User: The target is bacterial acyl carrier protein.

Target sequence: MTVEKIIEKVNRFLVDEFEVAPELISPEANLQETLELDSLDYIDMVVVLESNFGFKVKPEDFVGINSFQDFYDYVCDRVTAKELV

Starting binder: RRKRHKEERKKTLRSWIRDLISRIKGNPDVVAAVRRVINDDDVDEEELLSAVLILFAIVAKQQ

Here is the predicted structure of the unmutated complex.
Amino acid sequence: MTVEKIIEKVNRFLVDEFEVAPELISPEANLQETLELDSLDYIDMVVVLESNFGFKVKPEDFVGINSFQDFYDYVCDRVTAKELV
Amino acid sequence: RRKRHKEERKKTLRSWIRDLISRIKGNPDVVAAVRRVINDDDVDEEELLSAVLILFAIVAKQQ
Repeated sequence: MTVEKIIEKVNRFLVDEFEVAPELISPEANLQETLELDSLDYIDMVVVLESNFGFKVKPEDFVGINSFQDFYDYVCDRVTAKELV
Repeated sequence: RRKRHKEERKKTLRSWIRDLISRIKGNPDVVAAVRRVINDDDVDEEELLSAVLILFAIVAKQQ
């Protein structure tokens, strides 16, 4: 799966599950502020990630994720690591 | 939107709690209390989340 297809899949579920307006999605924008995430919304994010990509998420994984670009980088790294088994 | 995935969220929270418990050194009373929480089928998501936050703080301090 290419980086571009991973990003498309992520943006699709952000729109579908988290109801963000697609025009608000920008690499530089803050993820939490744009999606208006509370603590349980982060758990929802974990559920959706594991369902869509099949890798496991740990609590500390979100510590470094601030922007949409940080999130894409995280997901791409995890998908690539899974594929290199 | 919050009502979707409720059971999956609880499963994720319990999985995180089990992982965090396995990483804790010491604190046997906390570990025992949290094990009772995750074994209770009626526990709500907010209790599970509170347990995650407590355990994560403990594990982070051990680092």

All structures and effects on binding here come from computed models of the complex, not from measurements.

The first candidate combines R2→H in the binder's opening loop with R9→H and R23→H in helix 1. What happens?

Model: All three arginines form salt bridges: R2 with target D38 and D41, R9 with target D44, and R23 with target E60. Predicted binding is sharply reduced, and no reliable pose emerges. Histidine is shorter and mostly neutral, so it probably cannot sustain these charge pairs.

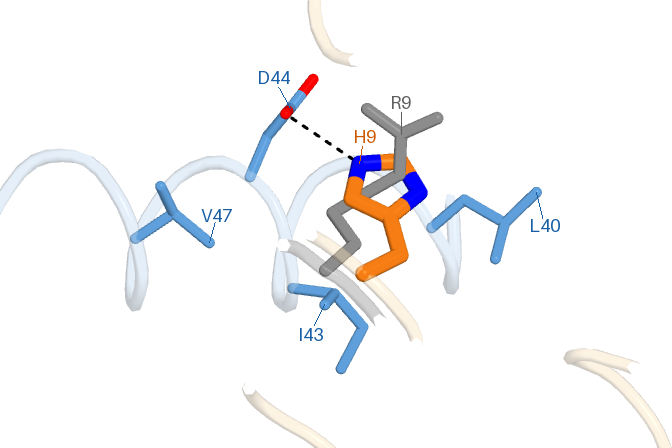
R9→H is shown with the old side chain in gray, the new one in orange, and target L40, I43, D44 and V47 in blue. Each close-up shows one of several predicted models, with close polar atoms joined by dashes; some don't hold up in repeat predictions, and the text doesn't count them.

User: What about R4→D, E8→R and T12→W in helix 1?

Model: R4 pairs with target E17, E8 rests against target V47, and T12 meets target I43 and V46. Predicted affinity decreases steeply, leaving the binder's placement uncertain. Aspartate may repel target E17, and tryptophan may crowd the interface.

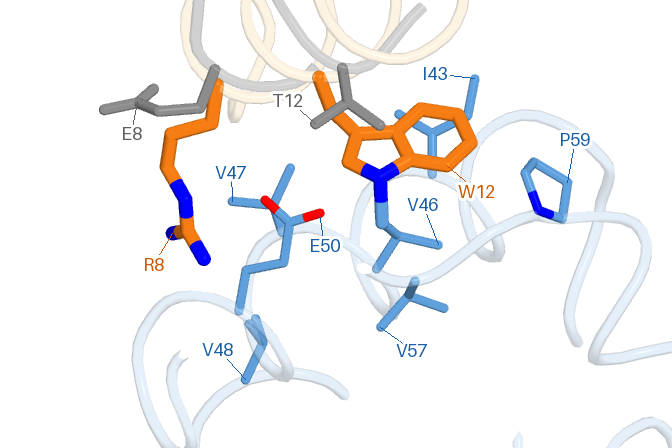
T12→W and E8→R appear with target residues including I43, V46 and V47.

User: And the more conservative E8→D and L13→V?

Model: E8 touches target V47, and L13 touches target I43. The pair is predicted to impair binding severely. There is no dependable pose, but both side chains are shorter and may fall short of this hydrophobic patch.

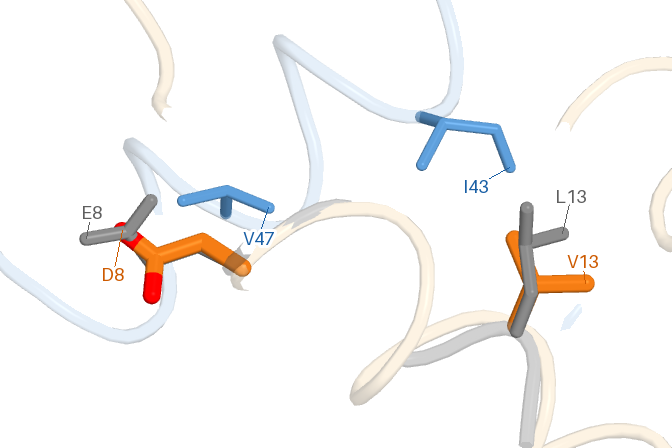
L13→V and E8→D are drawn with target I43 and V47.

User: How do R2→Y and R23→N fare?

Model: R2 lies against target L40 while bridging to D38 and D41, and binder R23 pairs with target E60. Predicted binding is reduced. Y2 sits against target E17 instead, and N23 finds no lasting partner, so lost charge pairing is a likely cause.

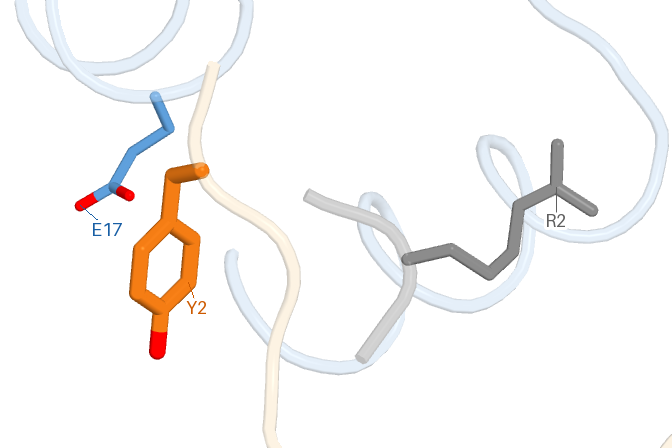
R2→Y is shown near target E17, with the old binder superimposed on the new pose.

User: What follows from the loop substitutions R1→S and I24→A, plus F56→L in helix 3?

Model: R1 pairs with target D41 and hydrogen-bonds to the target's F18 backbone. I24 has no stable contact, while F56 covers target P59, E60 and V63. Predicted binding is essentially unchanged, and the start remains the running best. S1 grazes target E17, L56 keeps only target P59, and binder T12 loses target V46. The contacts do not explain why these losses are tolerated.

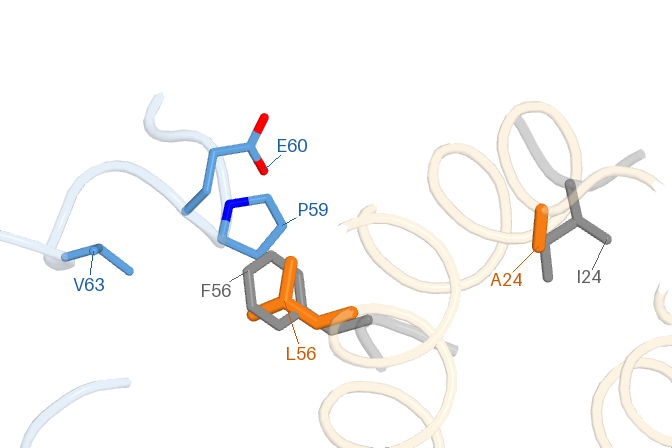
F56→L and I24→A appear with target P59, E60 and V63.

User: What about T12→V and L13→M in helix 1?

Model: Both original residues touch target I43, and T12 also meets target V46. Predicted binding is improved, making this the running best. V12 keeps threonine's contacts with a methyl in place of the hydroxyl, while M13 reaches target L40 as well as I43. Either substitution could make a better match to this nonpolar surface.

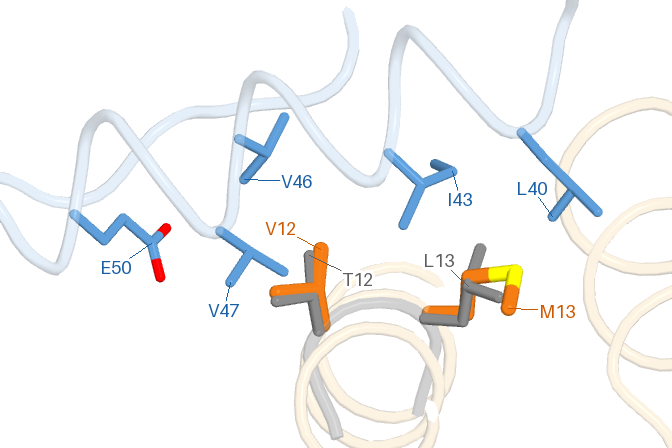
T12→V and L13→M are shown with target residues including L40, I43 and V46.

User: On that design, what do R1→S, K10→Q and S15→R do?

Model: R1 pairs with target D41, while K10 and S15 in helix 1 have no regular partners. Predicted affinity increases, and all three substitutions carry forward. S1 and Q10 make no persistent contact, but R15 forms a salt bridge with target E50 and a hydrogen bond to the target's V57 backbone. These plausibly outweigh the nearby positive charge of target K56, though R15's contribution is not isolated.

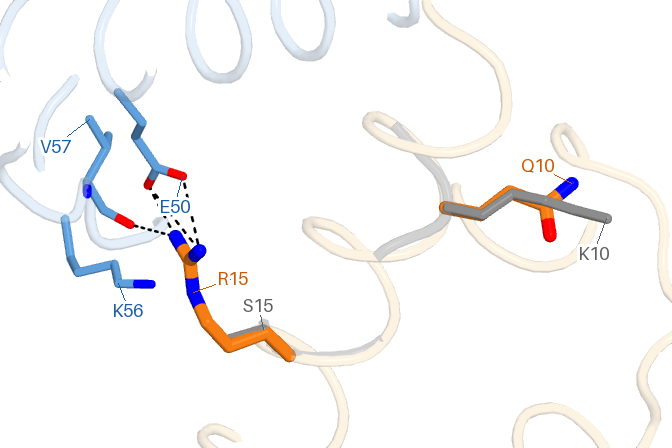
S15→R and K10→Q are drawn with target E50, K56 and V57.

User: How about H5→L in helix 1 with F56→L?

Model: H5 hydrogen-bonds to target E17 and leans on target D44 and V47; F56 still covers target P59, E60 and V63. This candidate is predicted to impair binding. L5 retains only target V47, and L56 loses target V63. The salt bridges from binder R2 to target D38 and binder R4 to target E17 also disappear, so the cost may be spread across the interface.

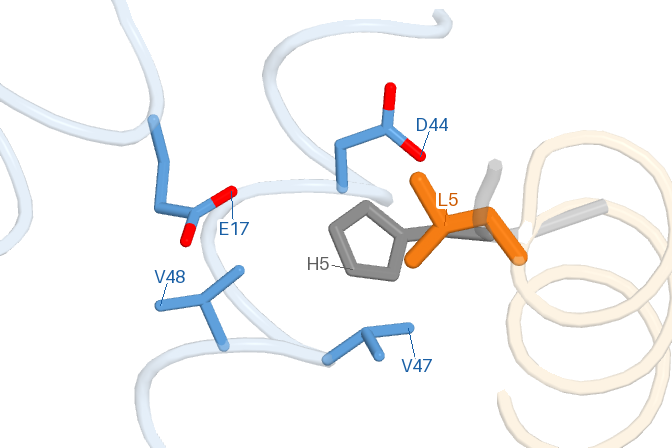
H5→L appears with target E17, D44, V47 and V48.

User: What happens with R9→F and L20→V in helix 1?

Model: R9 lies along target I43 and pairs with target D44, while L20 touches target P59. Predicted binding is greatly reduced, with no trustworthy pose. Phenylalanine cannot replace the salt bridge, and valine may be too short to reach the proline.

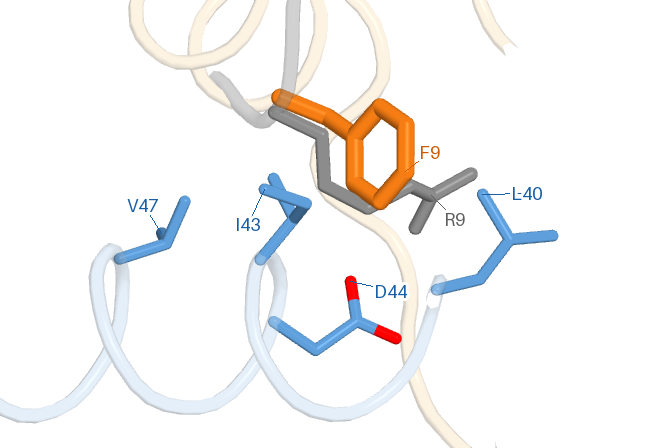
R9→F is shown with target L40, I43, D44 and V47.

User: And R2→V and R23→N, with E45→L in helix 3?

Model: R2 bridges to target D38 and D41, R23 bridges to target E60, and E45 only brushes target L40. Predicted affinity decreases sharply. L45 settles against target L40, but V2 just skims target D44 and N23 has no stable partner. The added nonpolar contact apparently cannot offset the missing salt bridges.

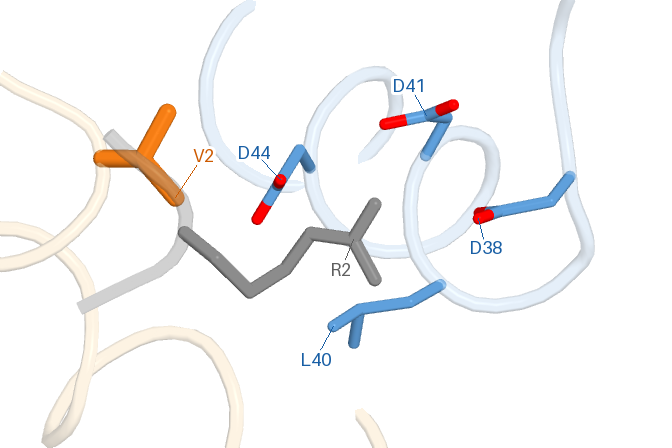
R2→V is drawn with target D38, L40, D41 and D44.

User: What about R4→Y and W16→V in helix 1, with E46→V in helix 3?

Model: R4 pairs with target E17, and binder E46 has no lasting contact. W16 spans target I43, V46, V57, K58 and P59 and hydrogen-bonds to the V57 backbone. The combination is predicted to impair binding greatly. V16 reaches only target P59, and neither other new residue engages consistently. Losing tryptophan's broad ring is the likeliest cause.

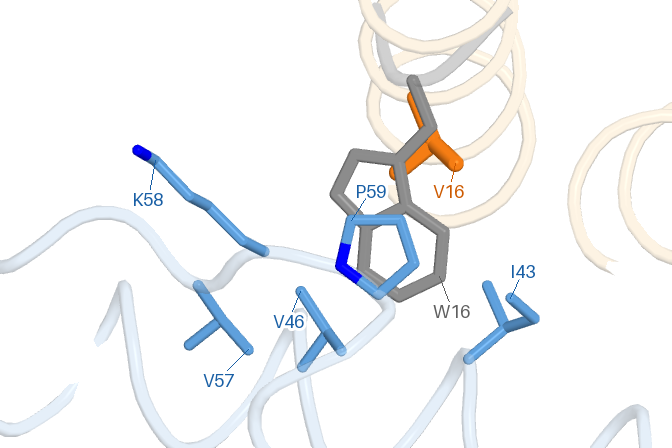
W16→V appears with target I43, V46, V57, K58 and P59.

User: How does R9→K fare alongside L49→V and F56→H in helix 3?

Model: R9 pairs with target D44, L49 touches target S39 and L40, and F56 covers target P59, E60 and V63. Predicted binding is reduced. K9 still touches target I43 and D44 but loses the salt bridge, hinting that arginine's shape matters as well as its charge. V49 keeps only target L40 and H56 only target P59, which may also contribute.

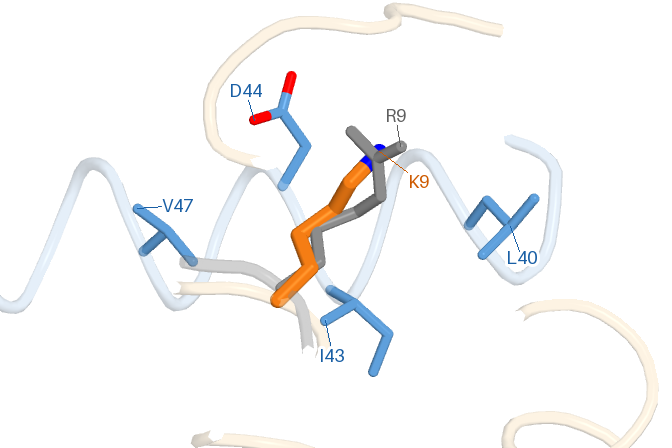
R9→K is shown with target L40, I43, D44 and V47.

User: What do E8→R, M13→R and R15→Q do?

Model: In the running best, E8 touches target V47, M13 touches target I43, and R15 engages target E50 and V57. Predicted affinity decreases drastically, and the models give no convincing arrangement. R13 probably forces a charge against a hydrophobic surface, while Q15 cannot form a salt bridge.

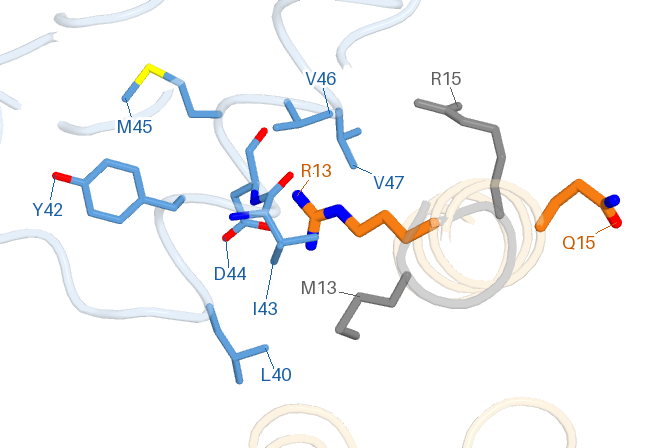
M13→R and R15→Q are overlaid on the earlier design's pose, with target residues including L40, I43 and V46.

User: And R9→I with V12→R?

Model: R9 contacts target I43 and D44, and V12 sits on target I43 and V46. Predicted binding is severely reduced, with the pose unresolved. Isoleucine gives up the charge pair, and arginine at position 12, like tryptophan earlier, may be too large for the site.

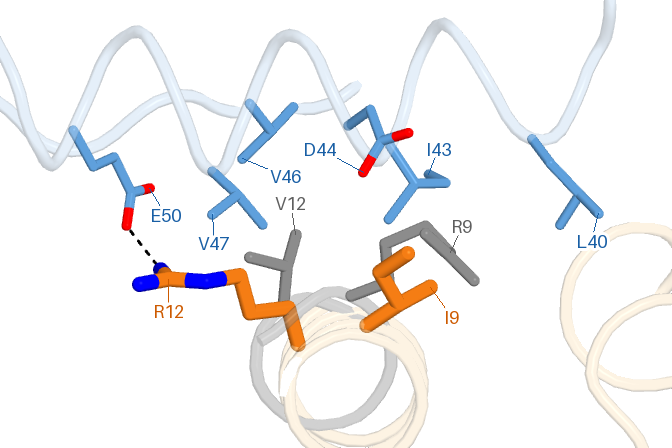
R9→I and V12→R are drawn with target residues including I43, D44 and V46.

User: What follows from H5→K and W16→M?

Model: H5 contacts target E17, D44 and V47, while W16 stretches from target I43 across to P59. Predicted affinity decreases. K5 gains a salt bridge to target E17, but binder R4 loses its own. M16 keeps only target V46 and P59, without the backbone hydrogen bond, suggesting that a flexible nonpolar chain is an incomplete replacement for the indole ring.

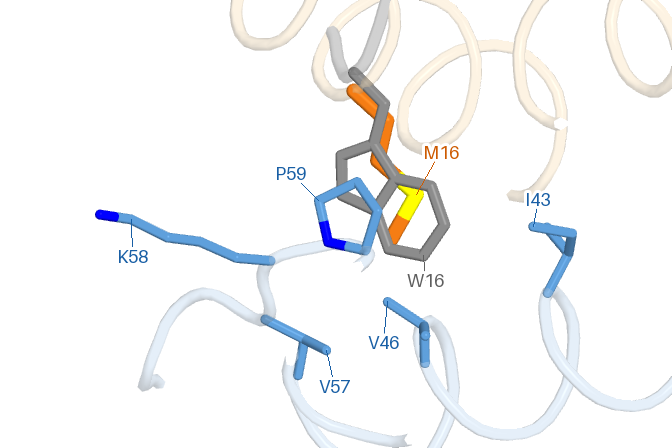
W16→M appears with target I43, V46, V57, K58 and P59.

User: How about R2→G, E8→H and R23→H?

Model: The arginines pair with target D38, D41 and E60, and E8 touches target V47. This set is predicted to impair binding. H8 preserves the contact with target V47, though binder H5 loses it, and G2 and H23 lack regular partners. Missing salt bridges again seem the main cost.

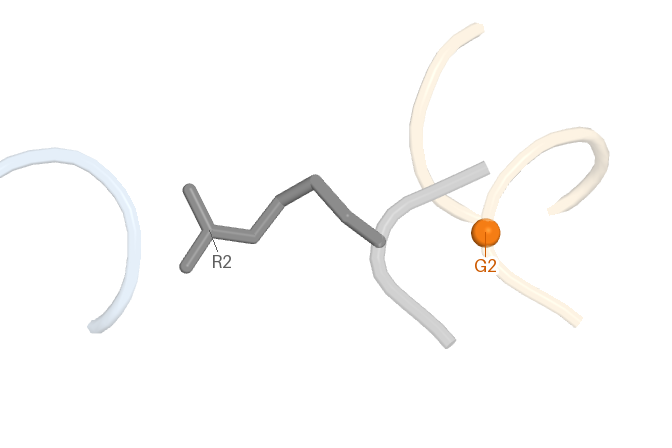
R2→G is shown with the old binder superimposed on the new pose and no target residue near enough to draw.

User: What happens with K3→E, R4→Y and H5→L at the start of helix 1?

Model: K3 has no stable contact, R4 pairs with target E17, and H5 contacts target E17, D44 and V47. Predicted binding is improved, giving a new running best. E3 remains unengaged, Y4 hydrogen-bonds to target E17, and L5 rests on target D44.

Binder S1 now touches target L40 and makes a backbone hydrogen bond to target D41. Binder R2 loses target D38 but gains a hydrogen bond to the target's E17 backbone. These loop contacts may explain the gain. R4→Y and H5→L each appear in poorer candidates too, so the accompanying substitutions seem to matter.

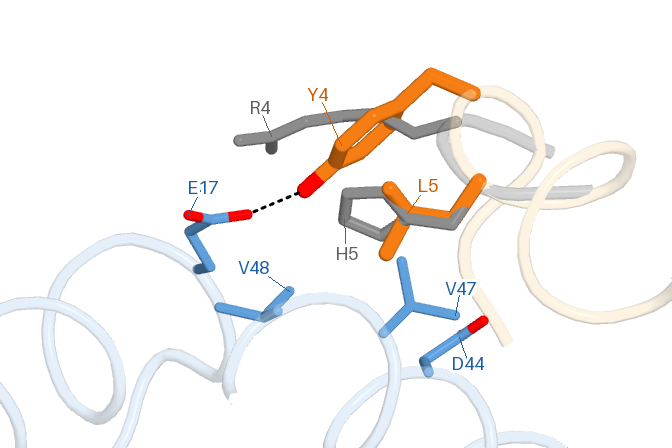
H5→L and R4→Y are drawn with target E17, D44, V47 and V48.

User: Which design is best overall?

Model: That last candidate, whose predicted binding is greatly improved over the start. It carries R1→S, K3→E, R4→Y, H5→L, K10→Q, T12→V, L13→M and S15→R.

Final binder: SREYLKEERQKVMRRWIRDLISRIKGNPDVVAAVRRVINDDDVDEEELLSAVLILFAIVAKQQ

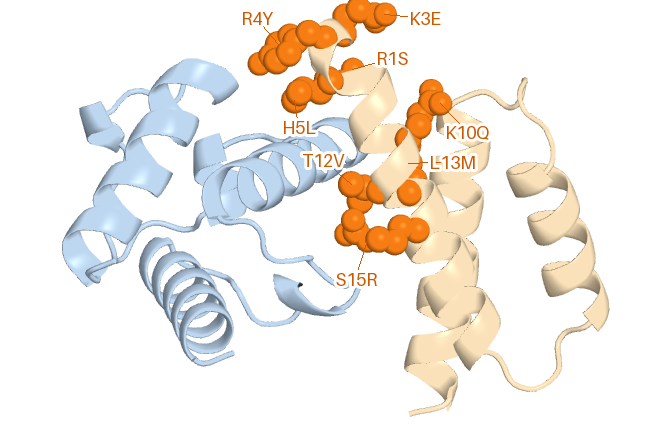
The whole final complex shows the target in pale blue and the binder in pale orange, with side chains that differ from the start as orange spheres.

User: What does this target want from a binder?

Model: The predictions favor a nonpolar center flanked by arginines. On helix 1, that means a compact hydrophobic residue at position 12 against target I43, a longer one at 13 reaching target L40, and tryptophan at 16 for broad packing and a hydrogen bond to the target's V57 backbone. Binder L20 and F56 cover the area around target P59, although leucine at 56 is tolerated in one combination, and binder L49 covers target S39 and L40.

Arginines at 2, 9, 15 and 23 pair with target D41, D44, E50 and E60, respectively. Positions 1 and 4 can do without positive charge, making hydrogen bonds instead.

The predictions disfavor replacing those four arginines, shrinking W16, putting bulk or charge at 12, and shortening or charging the side chain at 13. Every candidate that replaces E8 also fares worse. Because substitutions always come in groups, each of these preferences is an inference.